The target was a phage protein from Enterobacteriaceae, possibly a single domain of it: MDELKTIFLTNLTEAPIHILAKNDEGGIENVVVAPLEVVSVPAATLQIGGVKQFLDEKRLKQVSAAEAKKLQKEHDGVVESDDE

The starting binder was this nanobody, numbered sequentially along its chain: EVQLVESGGGLVQAGGSLRLFCAASGFTISNYSMAWLRQAPGKRREWVAYIYPNGRAFYADSVRDRFTISRDNAKNTVSLQMNSLKPEDTAIYFCAAYRRRRGYDGFYNFKIGHWGQGTQVTVSS

Structure prediction before any mutation:
Amino acid sequence: MDELKTIFLTNLTEAPIHILAKNDEGGIENVVVAPLEVVSVPAATLQIGGVKQFLDEKRLKQVSAAEAKKLQKEHDGVVESDDE
Amino acid sequence: EVQLVESGGGLVQAGGSLRLFCAASGFTISNYSMAWLRQAPGKRREWVAYIYPNGRAFYADSVRDRFTISRDNAKNTVSLQMNSLKPEDTAIYFCAAYRRRRGYDGFYNFKIGHWGQGTQVTVSS
């Protein structure tokens, strides 16, 4: 059940970071963690791709849901069309 | 039909400059974050520059202060001004449009939704 738990990752750098993440269809997809943004992914994502390396290198940081909402609010100014 | 078409690549000596252009068709870039990525032979594709719809820009450390990303929403184009070029800047450069997708717990994640075929930049010593 812990692998179904949502975790939140934020980018500590000024460069977008591309990670591999689990999706809700049983596959793997690329997710972009842009500067000043936070993403939500299943905890199982920690077991795939290079996410652990980014955390160890302090390029990504795992944050609580409360911190994620705060970050999203503070950095919300990017307007993107949703075509999915 | 959605397309991104890169142009402006070529051969240039170290220390020189080039300006790349990306023309979008089939959608308007005004609401999209846009990016330039590059891929050198035998290497993984890496991010170069990123620009939000409002013009806020971010750069990879290796190109900071040498490259400038710009957008012209009226012309539906993005450009990359590359100054003080080095041989390690040699790569195919790709333009990409950032797409929003649903994440979890009321959040949204992002991925590159569209990208072009690329334009070759070769920097000789």
């Amino acid at each position: 059940m812990d692998e179904l738990k949502t975790i939140f990752l934020t980018n500590l750098t000024e460069a977008p970071i591309h990670i591999l993440a689990k999706n809700d269809e049983g596959g793997i997809e690329n997710v972009v963690v842009a500067p000043l943004e936070v993403v939500s992914v299943p905890a199982a994502t920690l077991q795939i791709g290079g996410v652990k390396q980014f955390l160890d290198e302090k390029r990504l940081k795992q944050v609580s849901a409360a911190e994620a909402k705060k970050l999203q609010k503070e950095h919300d100014g990017v307007v993107e069309s949703d075509d999915e | 039909e959605v397309q991104l078409v890169e142009s402006g690549g070529g051969l240039v000596q170290a220390g020189g400059s080039l300006r790349l252009f990306c023309a979008a068709s089939g959608f308007t870039i005004s609401n999209y974050s846009m990016a330039w990525l590059r891929q050198a032979p035998g290497k993984r594709r890496e991010w170069v520059a990123y620009i939000y719809p409002n013009g806020r820009a971010f750069y990879a450390d290796s190109v900071r202060d040498r490259f400038t990303i710009s957008r012209d929403n009226a012309k539906n184009t993005v450009s990359l001004q590359m100054n003080s070029l080095k041989p390690e800047d040699t790569a195919i450069y790709f333009c990409a449009a950032y797409r929003r997708r649903r994440g979890y717990d009321g959040f949204y994640n992002f991925k590159i939704g569209h990208w072009g075929q690329g334009t070759q930049v070769t920097v000789s010593s």

Every structure and every effect on binding described here was computed rather than measured.

## Design 1: position 110

Changing phenylalanine 110 to threonine, in the binder's CDR3 loop, was predicted to stabilize the complex. Both residues made a backbone hydrogen bond with target Val32. Phenylalanine had merely rested against target Glu37, whereas threonine hydrogen-bonded to it and also packed against Val32. The binder shifted, and its Arg100 gained a salt bridge to Glu37. A polar side chain probably suited this acidic neighbour better than a hydrophobic ring. This design became the template, the best so far and the base for further changes.

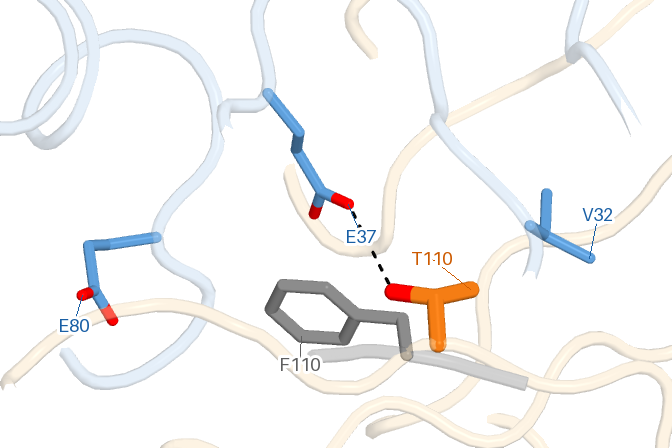
Phenylalanine 110 to threonine, with the old side chain gray, the new one orange, and target Val32, Glu37 and Glu80 blue. Dashes in these pictures mark polar contacts in a single prediction; the description keeps to bonds found in a majority of the models.

## Design 2: positions 53, 98 and 100

Proline 53 to tyrosine, tyrosine 98 to threonine and arginine 100 to lysine together weakened predicted binding. In the template, binder Tyr98 had touched target His18 and Val32, Arg100 had paired with target Glu37, and Pro53 had no steady partner. The new binder could not be placed reliably, leaving the cause unresolved.

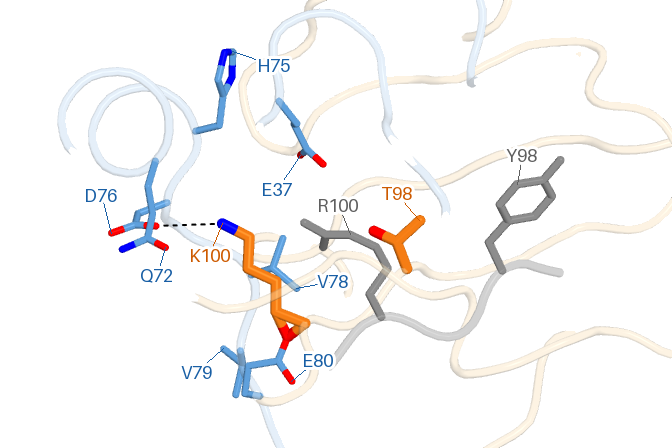
Arginine 100 to lysine and tyrosine 98 to threonine, with target residues including Glu37, His75 and Asp76.

## Design 3: positions 98 and 110

Combining tyrosine 98 to phenylalanine with threonine 110 to tyrosine was predicted to be harmful. The original hydroxyls had hydrogen-bonded to target His18 and Glu37, respectively. Losing those bonds may have mattered, but the modelled arrangement was too uncertain to tell.

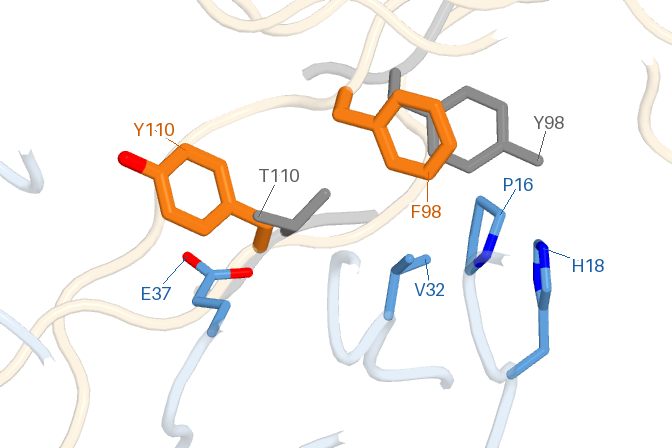
Threonine 110 to tyrosine and tyrosine 98 to phenylalanine, with target His18, Val32 and Glu37.

## Design 4: positions 110 and 111

With threonine 110 to tyrosine and lysine 111 to tyrosine, predicted affinity fell. Binder Tyr110 kept the backbone bond to target Val32 but exchanged the Glu37 hydrogen bond for contact with Val78. Position 111 gave up a salt bridge to target Glu29 and reached Asn30 and Asp83 as the binder moved. The new contacts apparently did not repay those lost.

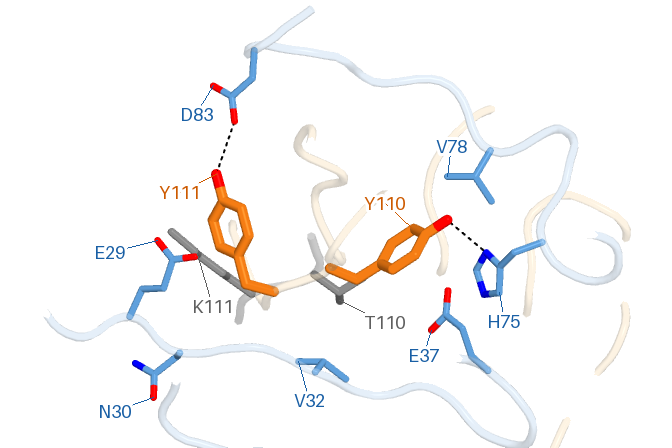
Threonine 110 and lysine 111 to tyrosine, with target Glu29, Asn30, Val32 and Glu37.

## Design 5: position 98

Tyrosine 98 to phenylalanine, alone, was predicted to destabilize the complex greatly. This removed just the hydroxyl that had bonded to target His18, suggesting that this template depended on that bond. No trustworthy structure emerged to confirm the explanation.

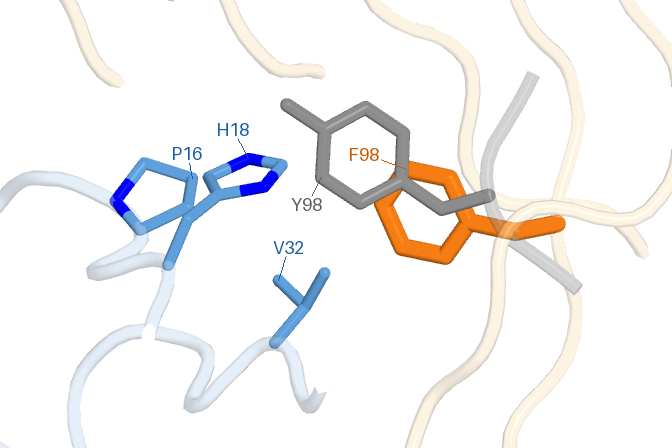
Tyrosine 98 to phenylalanine, with target Pro16, His18 and Val32.

## Design 6: positions 53, 98 and 110

Proline 53 to valine, tyrosine 98 to leucine and threonine 110 to tyrosine made predicted binding much weaker. Leucine's side chain could not replace the hydrogen bond to target His18, but with three changes and an uncertain placement, none could be singled out.

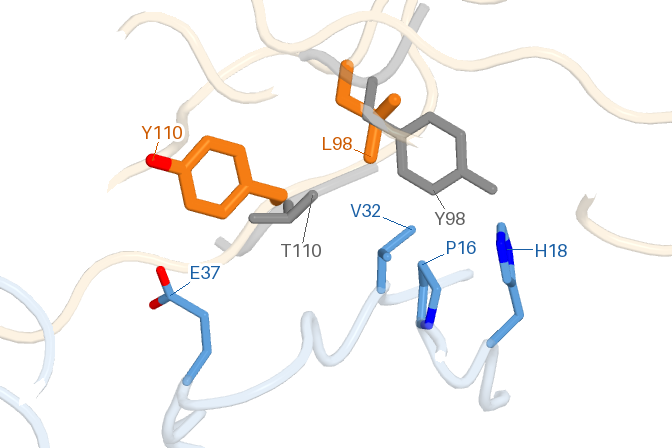
Threonine 110 to tyrosine and tyrosine 98 to leucine, with target His18, Val32 and Glu37.

## Design 7: positions 30 and 52

Serine 30 to arginine in CDR1, with tyrosine 52 to alanine in CDR2, lowered predicted affinity. Position 30 had no lasting contact before or after. Binder Tyr52 had hydrogen-bonded to the backbone of target Pro35 and lain against Pro35, Glu37 and Val79, whereas alanine only grazed target His75. The binder resettled, losing its Tyr98 bond to target His18. Removing the large ring was the likelier cause.

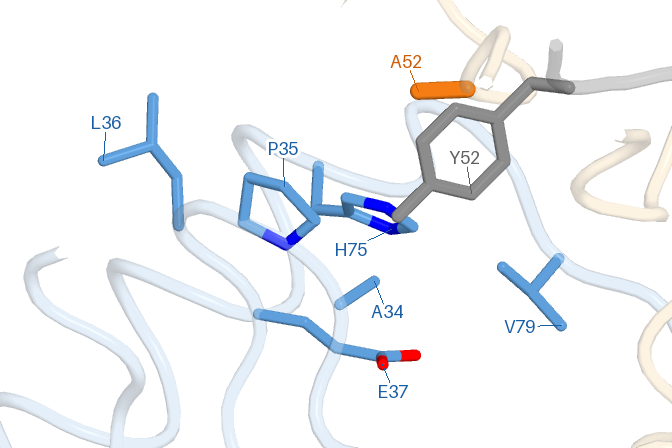
Tyrosine 52 to alanine, with target Pro35, Glu37, His75 and Val79.

## Design 8: positions 33 and 111

Serine 33 to aspartate and lysine 111 to threonine were together predicted to be helpful. Serine had no steady partner, but aspartate, a good hydrogen-bond acceptor, bonded to target His75. Binder Tyr52 and Arg100 also settled against that histidine as the binder shifted. Thr111 lacked lysine's salt bridge to target Glu29 and only brushed Asn30 and Val32. The gains around His75 plausibly outweighed that loss, though neither change was tested alone. This design became the template.

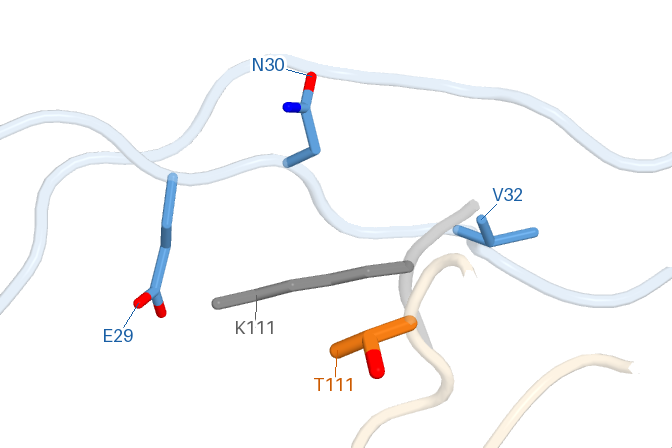
Lysine 111 to threonine, with target Glu29, Asn30 and Val32.

## Design 9: positions 101 and 110

After arginine 101 to serine and threonine 110 to alanine, predicted affinity fell sharply. Position 101 lost only a glancing contact with target Glu80. Ala110 retained the backbone bond to target Val32 but no longer packed against it, and the repositioned binder lost its Asp33 bond to target His75. Alanine may have been too small to steady the loop.

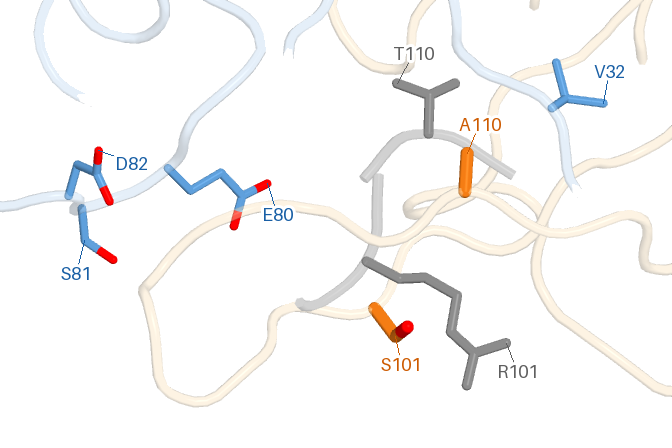
Threonine 110 to alanine and arginine 101 to serine, with target Val32 and Glu80.

## Design 10: positions 31, 98 and 103

Asparagine 31 to tyrosine, tyrosine 98 to threonine and glycine 103 to histidine were predicted to be very harmful. Position 31 loosened its contact with target Val78, Thr98 reached neither target His18 nor Val32, and position 103 still only skimmed target Ser40. Binder Tyr104 and Asp105 also lost hydrogen bonds, suggesting a disturbance that spread along CDR3.

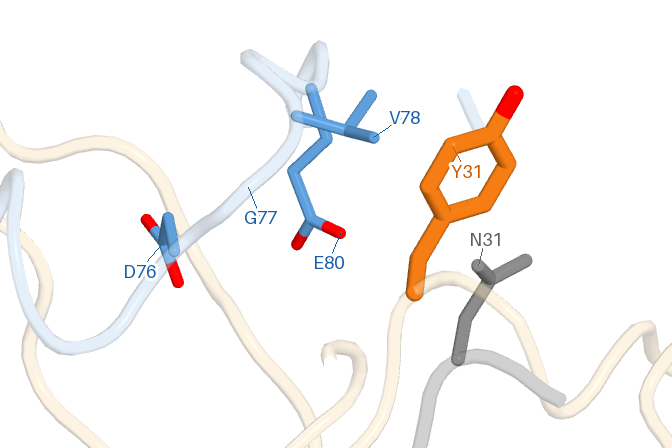
Asparagine 31 to tyrosine, with target Asp76, Gly77, Val78 and Glu80.

## Design 11: positions 56 and 107

Arginine 56 to phenylalanine with phenylalanine 107 to tyrosine left predicted binding far weaker. Binder Phe107 had nestled among target Phe8, Ser40, Ala68, Lys69 and Gln72, where strands meet a helix. Tyrosine kept only a faint contact with Ser40, perhaps because its hydroxyl was hard to bury there. Position 56 moved from the edge of target Leu36 onto Val78, while several contacts with target His75 disappeared.

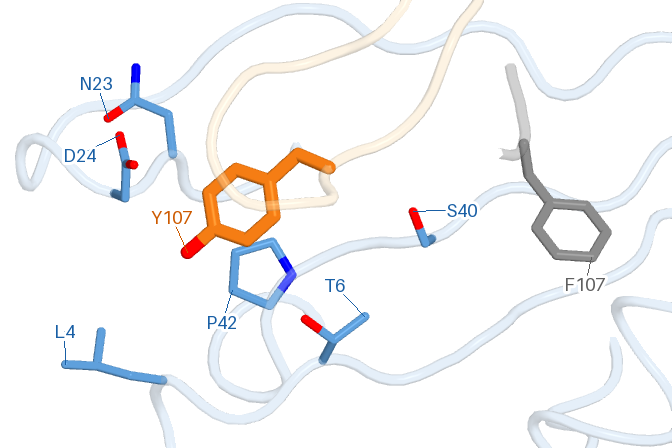
Phenylalanine 107 to tyrosine, with the old binder overlaid on the new pose near target Thr6, Asp24 and Ser40.

## Design 12: positions 98, 101 and 110

Tyrosine 98 to phenylalanine, arginine 101 to valine and threonine 110 to lysine were predicted to stabilize the complex greatly. Binder Lys110 kept the backbone bond to target Val32, formed a salt bridge with Glu37 and lay against His75. Its length and positive charge offered the likeliest explanation, although it was not tested alone. Val101 made no steady contact, and Phe98 touched target Val32 but not His18.

The same change at position 98 had been costly in design 5. By now, however, the template's Tyr98 no longer hydrogen-bonded to target His18, so its hydroxyl may have become dispensable. All three changes entered the template.

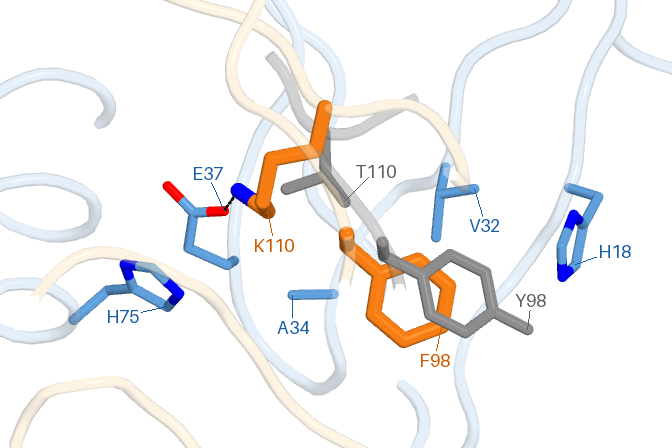
Threonine 110 to lysine and tyrosine 98 to phenylalanine, with target His18, Val32, Glu37 and His75.

## Design 13: positions 33 and 53

Aspartate 33 to proline and proline 53 to phenylalanine reduced predicted affinity steeply. Both original residues had contacted target His75. Pro33 lost that contact and its hydrogen bond, while bulky Phe53 met target Gly77 instead. Binder Asn54 also let go of target Glu74 and Gly77. Disruption of this cluster probably explained the fall.

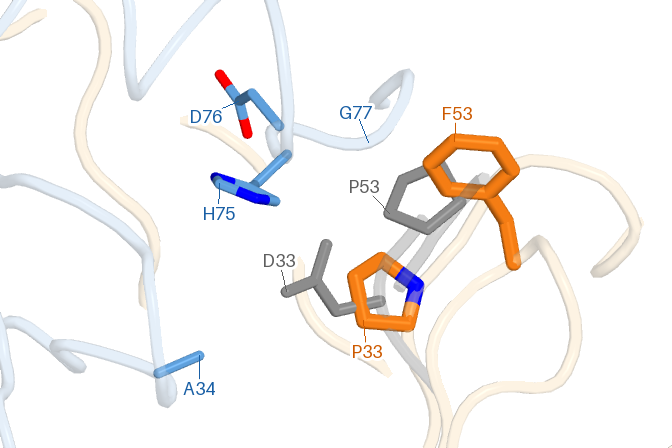
Proline 53 to phenylalanine and aspartate 33 to proline, with target His75, Asp76 and Gly77.

## Design 14: positions 104, 109 and 111

Tyrosine 104 to arginine, asparagine 109 to glycine and threonine 111 to tyrosine were predicted to destabilize the complex severely. Binder Tyr104 had covered target Thr6, Asp24, Ser40, Val41 and Pro42, a patch seemingly suited to a broad ring, and arginine held none of them. Gly109 lost asparagine's hydrogen bonds to target Ser40. Position 111 traded a bond to target Asn30 for contacts with Val32 and Glu37, apparently too little compensation.

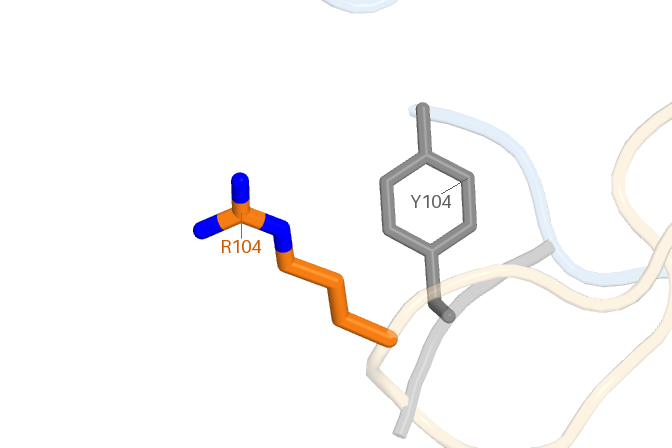
Tyrosine 104 to arginine, with the old binder overlaid on the new pose and no target residue close enough to draw.

## Design 15: position 109

Asparagine 109 to glycine by itself made predicted binding much weaker. Asparagine had packed against target Val39 and hydrogen-bonded to both the backbone and side chain of Ser40. Glycine made only light contacts, and the binder shifted, separating its Asp33 and Pro53 from target His75. The amide thus seemed to anchor the loop, while glycine may also have added flexibility.

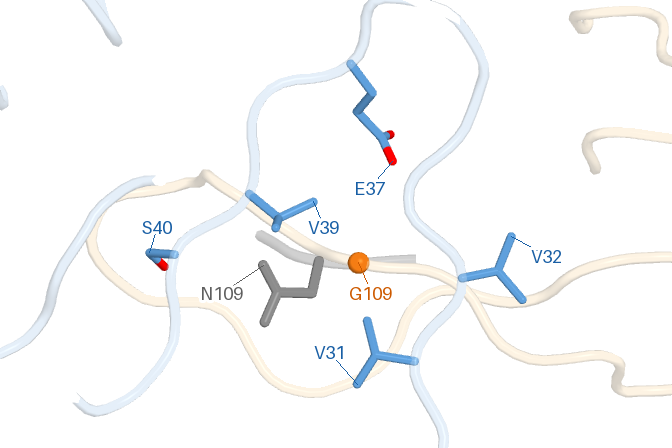
Asparagine 109 to glycine, with target Val31, Val39 and Ser40.

## Design 16: positions 104, 109 and 110

Tyrosine 104 to glycine, asparagine 109 to glycine and lysine 110 to tyrosine were predicted to be highly harmful. Gly104 left the target, and Gly109 scarcely reached it. Tyr110 lay against target Glu29 and Val31, without the Val32 backbone bond or Glu37 salt bridge. CDR3 appeared to have lost three anchors at once.

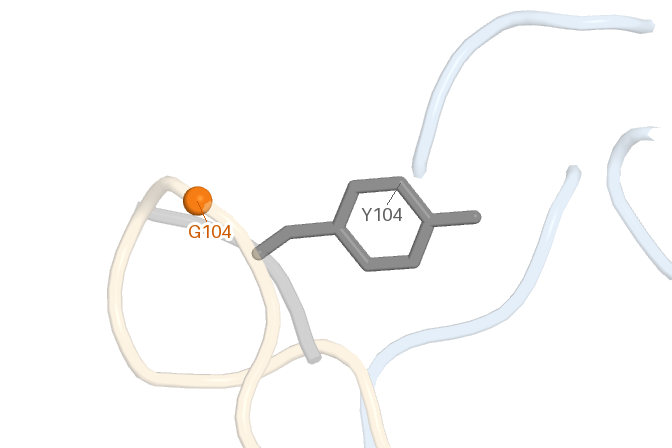
Tyrosine 104 to glycine, with the old binder overlaid on the new pose and no target residue near enough to show.

## What the predictions favored

Design 12 was the best overall, with far stronger predicted binding than the start. It carried serine 33 to aspartate, tyrosine 98 to phenylalanine, arginine 101 to valine, phenylalanine 110 to lysine and lysine 111 to threonine.

Its sequence was: EVQLVESGGGLVQAGGSLRLFCAASGFTISNYDMAWLRQAPGKRREWVAYIYPNGRAFYADSVRDRFTISRDNAKNTVSLQMNSLKPEDTAIYFCAAFRRVRGYDGFYNKTIGHWGQGTQVTVSS

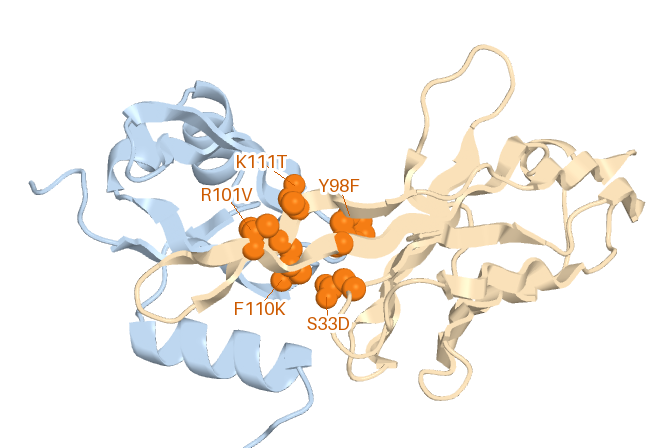
The final complex, with the target pale blue, the binder pale orange and side chains differing from the start as orange spheres.

The predictions favored a CDR3 that gripped the target's strands: a broad aromatic Tyr104 over target Ser40 to Pro42, a nonpolar Phe107 between target Phe8 and the helix, and an Asn109 amide bonded to target Ser40. At position 110, the best design paired a long, positive side chain with target Glu37 while preserving the backbone bond to Val32.

Around target His75, they favored a hydrogen-bond acceptor at binder position 33, supported by Tyr52, compact Pro53 and Asn54. Binder Trp47, Tyr50, Phe58 and Arg64 covered the area around target Glu14, Pro16 and Pro35, but were never varied.

The predictions argued against glycine at binder position 109. From combined changes only, they also disfavored tyrosine or alanine at 110, tyrosine at 107, proline at 33, larger residues at 53, and loss of the rings at 52, 98 or 104. Whether position 98 needed a hydroxyl depended on the surrounding design, so a change rejected on one template could merit another try on the next.